Biochemist: This site on a DUF2716 domain-containing protein from Actinomycetes mixes aromatic rings with acidic side chains, mostly on loops. How does a 70-residue minibinder satisfy both?

The target: MIWRESDYESTWEPFDRQFAFAPNFYERTAPAIELPVGALVVDLSPIFAHEGPRFASGETAINAAALRSFIWLAEDEELLALDWQHQTYRYSPAEHVLQDASMFVPVFPNGDYYAHMPADLRWGTFGHPWQQTLTIWGDELVGTLGAELLTWLPRHPQSTV

The starting binder: SFAEEVKLQYNRIIDNTKNFYKELEDMGFDLDSPKDKEKYEKYKKMIEDDAKSRLKRFIATVKLEAALRQ

Here is the predicted structure of the unmutated complex.
């Protein structure tokens, strides 16, 4: 029970209100959110350029890096995990790692939009699978996860930091 | 568990593909219109290509994760 089901009203409604989430079926590479001030957008295209072991290593590395930063920033707080068109969850990243839990919603956007954040949305990640980007907001997460990812992935021009 | 994560991710691929086909049908293209039929076939191919690529990537990730657990 590390990953517990959550409802639309406590997850997607605040997210939609703050970020104006608007997926675009006609132009899939178009932005799907309004970027907050101070957002870092990381270009994942070097990982998406592969469909074999290099893709797998990149995806795994991003999910692991995100969980490390989440444990640091969340402490005892639960995070929301948003999976567009599917069940949303809440989970403790520390308990997820300690209990070797199944990761029900990845951070890396392999095939759909995924978001992870605390309930007050003060920091988080948003993955865009067709733009091939990971948006990171919140100064502390930008300074941890963002700084780590930029050592081996490009900064995307859409970044507002 | 690893097995539960693999099953969850596989089911997500199947469900996402079904949802995209439903969105395509809900767009209301007039297949008697040559212009609309061309757009419909373009989006249908895009959905199919996305699903194939996602499946290849999923298989690669499962293989890596399985090897790491040996």
């Amino acid at each position: 029970m590390i990953w517990r089901e959550s409802d639309y009203e406590s997850t997607w409604e605040p997210f939609d209100r703050q970020f104006a989430f608007a997926p675009n079926f006609y132009e899939r590479t178009a932005p799907a959110i309004e970027l907050p001030v101070g957002a870092l957008v990381v270009d994942l295209s070097p990982i998406f350029a592969h469909e074999g072991p290099r893709f797998a290593s990149g995806e795994t590395a991003i999910n692991a890096a995100a969980l490390r930063s989440f444990i640091w920033l969340a402490e005892d707080e639960e995070l929301l995990a948003l999976d567009w068109q599917h069940q949303t969850y809440r989970y403790s990243p520390a308990e997820h790692v300690l209990q070797d839990a199944s990761m029900f919603v990845p951070v890396f956007p392999n095939g759909d939009y995924y978001a992870h954040m605390p309930a007050d949305l003060r920091w988080g990640t948003f993955g865009h699978p067709w733009q091939q980007t990971l948006t990171i907001w919140g100064d502390e997460l930008v300074g941890t996860l963002g700084a780590e990812l930029l050592t081996w992935l490009p900064r995307h021009p859409q970044s507002t930091v | 568990s690893f097995a539960e994560e693999v099953k969850l991710q596989y089911n997500r691929i199947i469900d996402n593909t079904k949802n995209f086909y439903k969105e395509l049908e809900d767009m209301g293209f007039d297949l008697d219109s040559p212009k609309d039929k061309e757009k419909y076939e373009k989006y249908k191919k895009m959905i199919e290509d996305d699903a194939k690529s996602r499946l290849k990537r999923f298989i690669a990730t499962v293989k890596l994760e399985a090897a790491l657990r040996q």

Structural biologist: It brings polar and nonpolar side chains on two helices. All structures and binding effects here are computed, not measured.

Biochemist: The start is our working design. Assess whether R to Y at position 12 damages binding.

Structural biologist: It does; predicted binding suffers greatly. R12, on the first helix, forms a salt bridge with target D83, lies against Y114 and hydrogen-bonds to the F104 backbone. Losing that charge may matter, but the variant cannot be placed reliably.

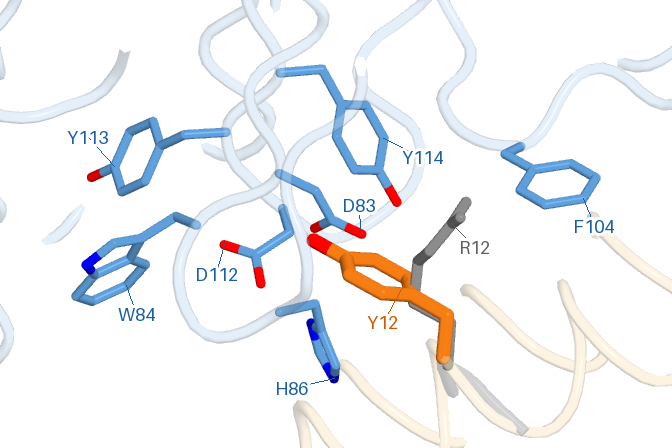
R to Y at position 12, overlaid on the earlier pose near target D83, F104 and Y114, with the old side chain gray, the new orange and target residues blue. In every panel, a dashed line is a polar contact in that particular model; the text goes by what most predictions agree on, which may be fewer bonds.

Biochemist: For N to H at position 16, which way does binding move?

Structural biologist: Downward, in the prediction. N16 hydrogen-bonds to target D112, whereas histidine rests against target W130. A new bond from binder D15 to target H86 apparently cannot compensate.

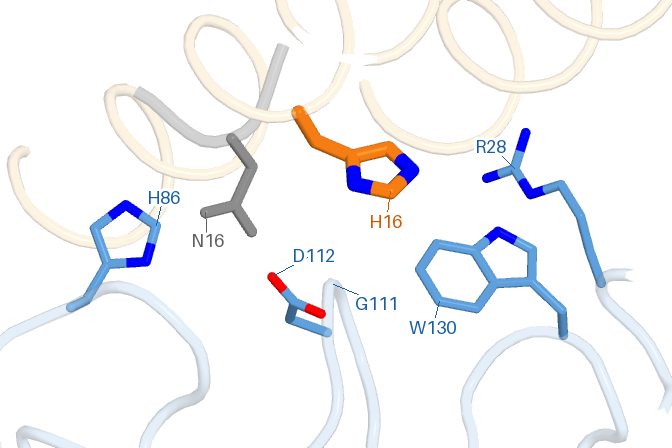
N to H at position 16, near target H86, D112 and W130.

Biochemist: Does F to S at position 20 impair binding?

Structural biologist: No; predicted binding is about the same. Serine trades the ring's contact with target W130 for a hydrogen bond to target R28, and binder Y43 gains one to the target's Y26 backbone. These may balance out, and F20 stays.

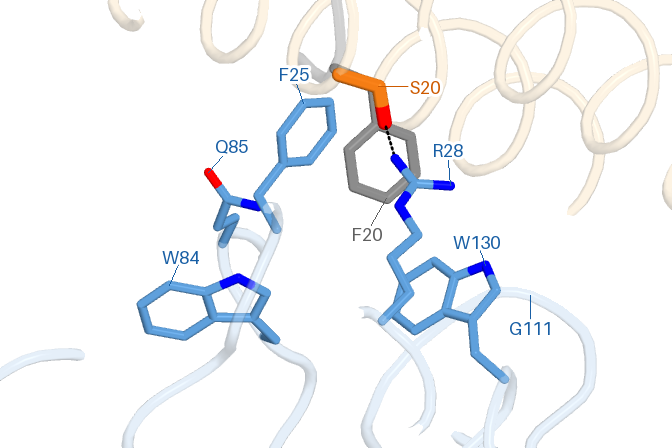
F to S at position 20, near target R28 and W130.

Biochemist: Is A to I at position 60 damaging?

Structural biologist: It is; modelled binding falls sharply. A60, on the second helix, sits against target G52. Branched isoleucine may crowd that close approach, though there is no dependable pose to confirm it.

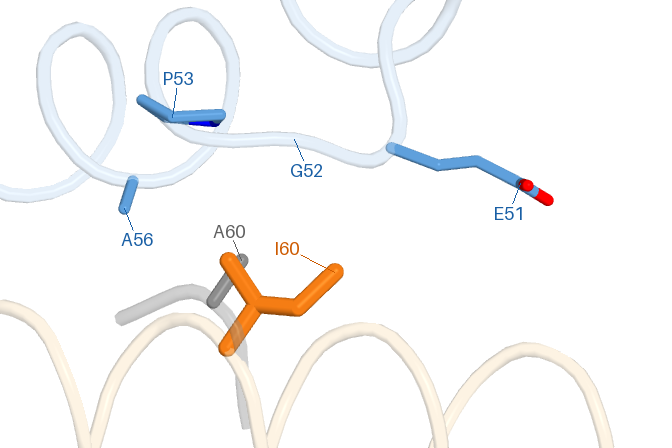
A to I at position 60, near target G52 and P53.

Biochemist: Which direction for Y to A at position 43?

Structural biologist: Downward: predicted binding deteriorates. Tyrosine leans on target Y26, while alanine, probably too short, keeps no consistent contact. Binder N16 also loses its packing against target D112.

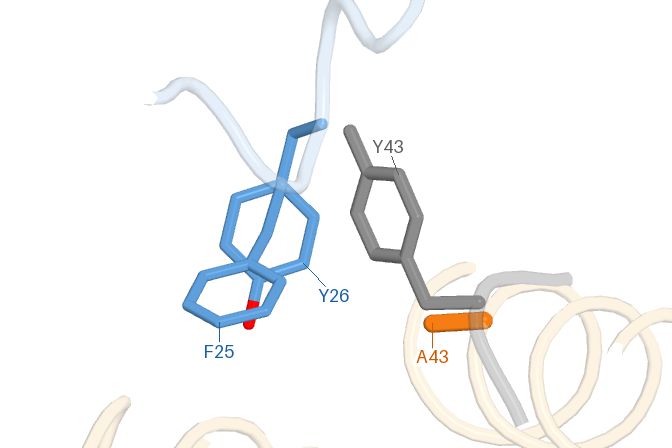
Y to A at position 43, near target F25 and Y26.

Biochemist: Does L to V at position 64 impair binding?

Structural biologist: Yes, computed binding is impaired. Both touch target A56, but shorter valine may shift the helix: binder R54 and R57 lose bonds to the backbone of target G111 and H50, although binder E5 and Q9 gain bonds elsewhere.

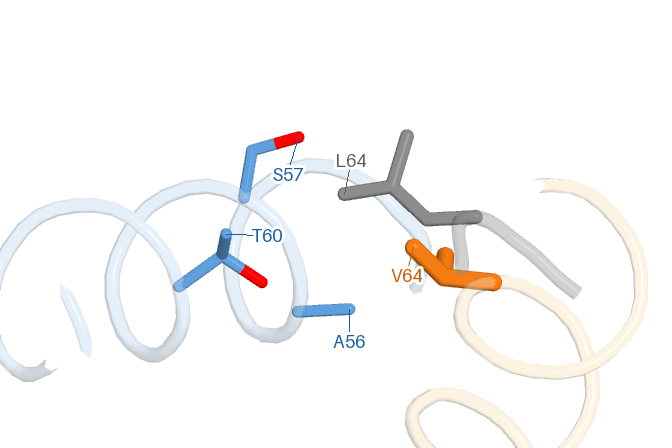
L to V at position 64, near target A56 and T60.

Biochemist: Assess whether A to W at position 60 damages binding.

Structural biologist: It does; predicted binding suffers. Tryptophan reaches target P53 as well as G52, so lost contact is no explanation. Given the isoleucine result, I infer that bulk fits poorly here.

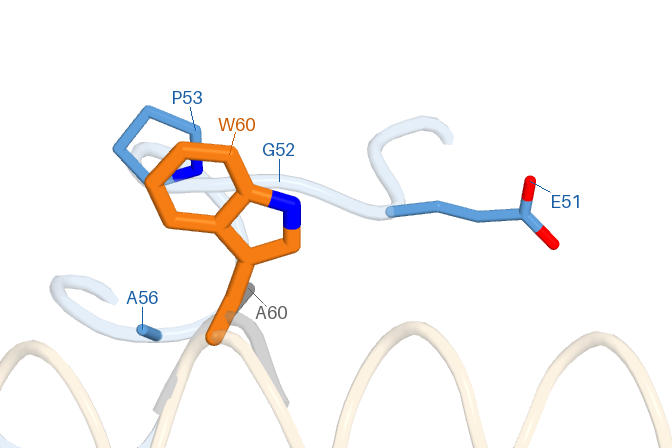
A to W at position 60, near target G52 and P53.

Biochemist: Which way does R to H at position 57 move binding?

Structural biologist: Neither way appreciably, by prediction. Arginine hydrogen-bonds to the backbone of target F48 and H50 and touches E51 and F55. Histidine retains the H50 bond and F55 contact, which may suffice alongside new bonds from binder E5 to target S102 and M103. R57 stays.

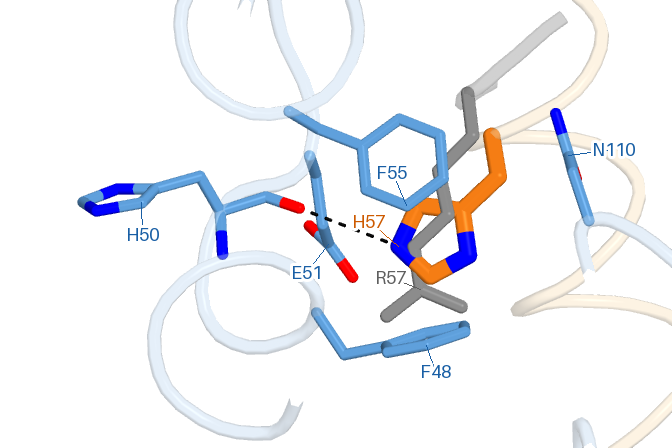
R to H at position 57, near target F48, H50 and F55.

Biochemist: Does Y to R at position 43 impair binding?

Structural biologist: No; modelled binding is left intact. Arginine still lies against target Y26 and adds a hydrogen bond to its backbone, so a long polar side chain can seemingly replace tyrosine. The working design remains the start.

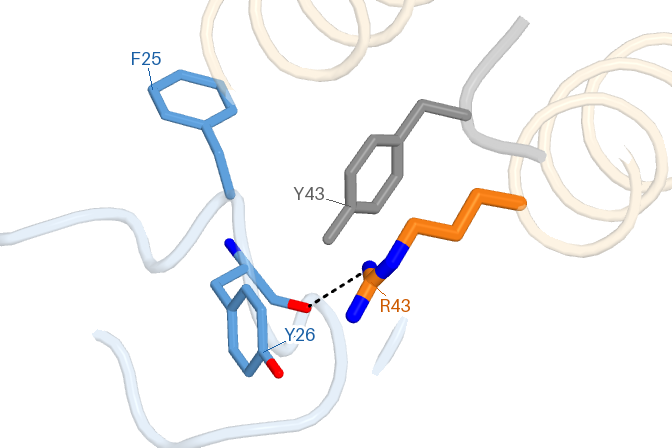
Y to R at position 43, near target F25 and Y26.

Biochemist: Is E to M at position 5 damaging?

Structural biologist: It isn't; predicted binding improves. Glutamate only grazes target S102 and M103, whereas methionine settles against S102 and F104, plausibly because its flexible nonpolar chain suits the aromatic ring. Binder R69 gains a salt bridge to target D100 and a bond to target S102, which binder S1 releases. M5 joins the working design.

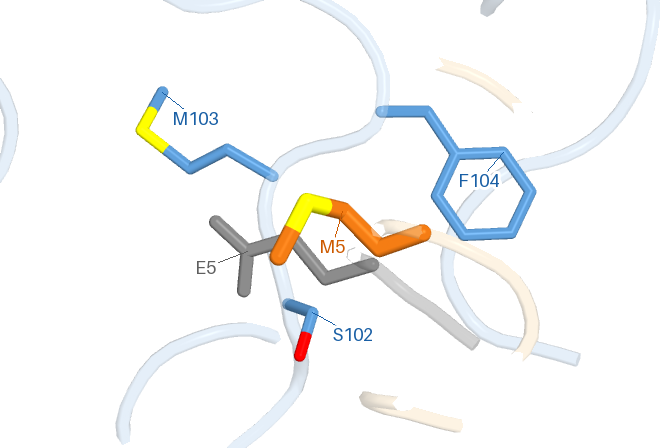
E to M at position 5, near target S102, M103 and F104.

Biochemist: With M5 present, which direction for L to V at position 64?

Structural biologist: Downward again in the prediction. Valine keeps the contact with target A56, and binder D15 gains a bond to target H86, so the contacts leave the decline unexplained.

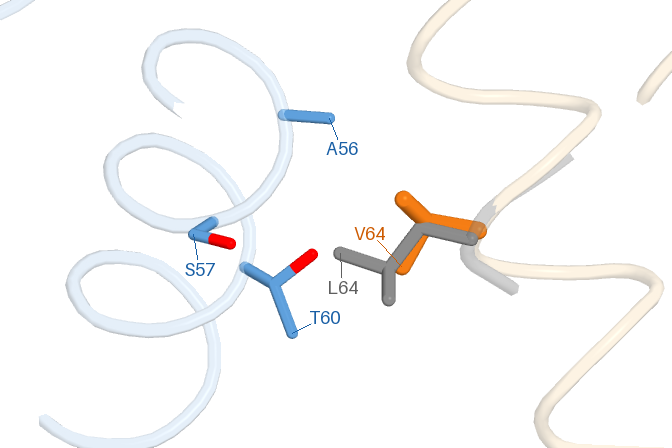
L to V at position 64, near target A56, S57 and T60.

Biochemist: Does L to S at position 64 impair binding?

Structural biologist: Yes, expected binding weakens. Serine merely brushes target A56 and T60, and new hydrogen bonds elsewhere do not rescue it. Together with valine, this suggests that leucine's nonpolar reach matters.

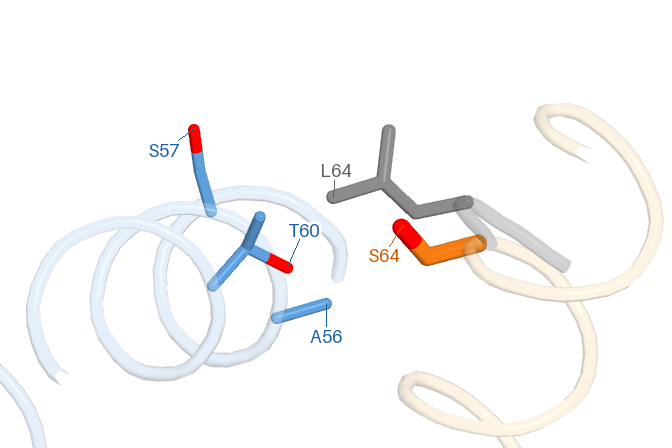
L to S at position 64, near target A56 and T60.

Biochemist: Assess whether N to D at position 16 damages binding.

Structural biologist: It doesn't; computed binding improves. The hydrogen bond switches from target D112 to H86, which aspartate also touches. D112 remains close and shares its negative charge, but the histidine pairing may outweigh that. Contacts also rearrange around target F25 and Y26, with binder M46 and Y43 gaining packing while E23 loses it. D16 is carried forward.

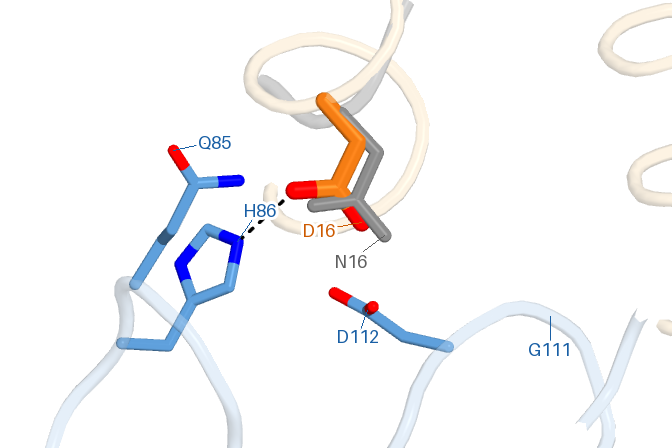
N to D at position 16, near target H86 and D112.

Biochemist: For Q to R at position 9, is there a shift either way?

Structural biologist: No clear shift is predicted. Glutamine skims target M103, P106 and N110; arginine rests on P106, apparently adding little. Q9 stays.

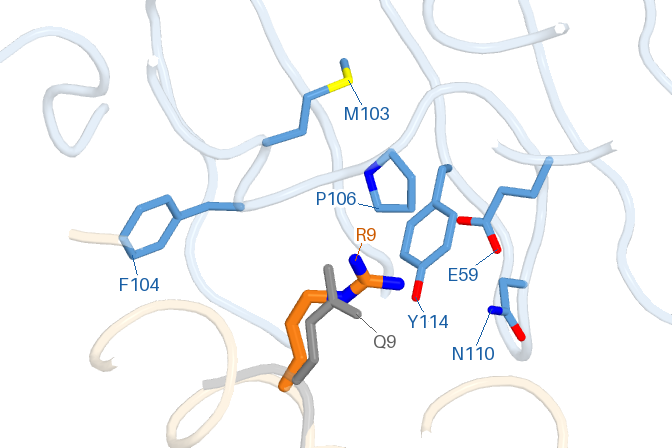
Q to R at position 9, near target M103, P106 and N110.

Biochemist: On this working design, does R to Y at position 12 impair binding?

Structural biologist: No, it improves predicted binding, and Y12 is kept. Tyrosine gives up arginine's links to target D83 and F104, stays against H86 and hydrogen-bonds to the Q87 backbone. This substitution fares far worse in the starting design, so M5, D16 or both presumably make the new arrangement accessible; no variant separates their roles.

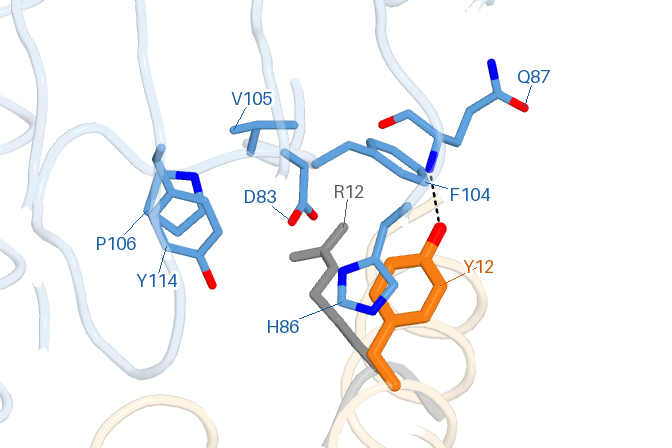
R to Y at position 12, near target D83, H86 and Q87.

Biochemist: Is Y to F at position 43 damaging?

Structural biologist: It is; modelled binding suffers, so Y43 stays. The ring still meets target Y26, but binder M46 loses its contacts with target F25, Y26 and R28, despite gains by binder E23, M27 and D50. The hydroxyl may help position this region, consistent with polar arginine being tolerated.

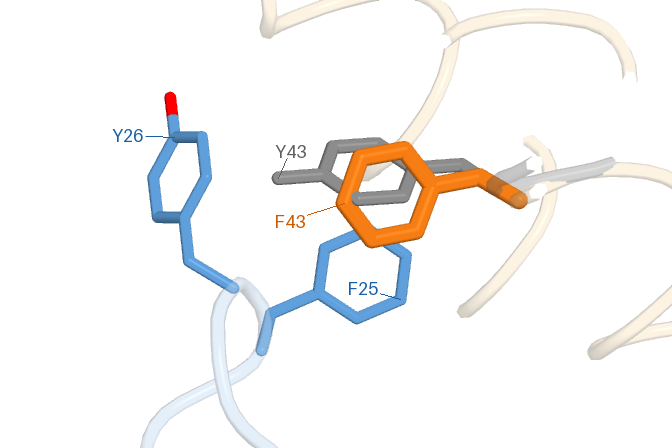
Y to F at position 43, near target F25 and Y26.

Biochemist: Which design ranks highest overall?

Structural biologist: The one carrying M5, Y12 and D16, predicted to bind far better than the start, with a confidently modelled interface: SFAEMVKLQYNYIIDDTKNFYKELEDMGFDLDSPKDKEKYEKYKKMIEDDAKSRLKRFIATVKLEAALRQ

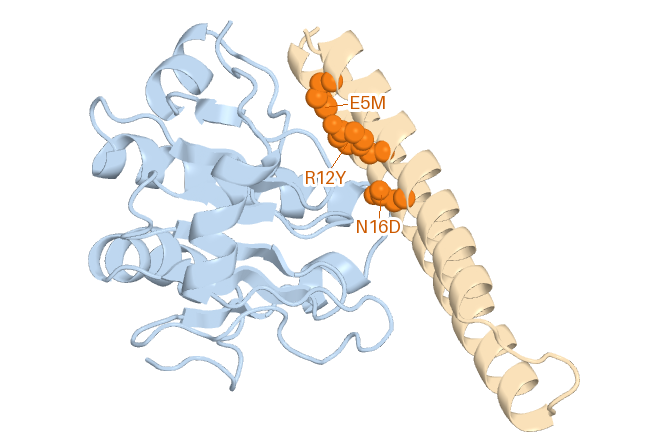
The whole final complex, with the target pale blue, the binder pale orange and side chains that differ from the start as orange spheres.

Biochemist: What does this target want from a binder?

Structural biologist: On the binder's first helix, the predictions favor nonpolar M5 beside L8 against target F104, and a hydrogen-bond acceptor, D16, facing target H86. Aromatic Y12 suits target H86 and Q87, but is favored only in the design carrying M5 and D16; with neither, arginine does far better.

On the second helix, they favor a large, polar-tipped side chain at position 43 against target Y26, small alanine at 60 over target G52, and leucine at 64 against target A56. Binder K56 and R69 pair with target E51 and D100, though neither is varied, while positions 9, 20 and 57 each tolerate the substitution tried.

The predictions argue against bulk at 60, shorter side chains at 64, alanine or phenylalanine at 43, and histidine at 16.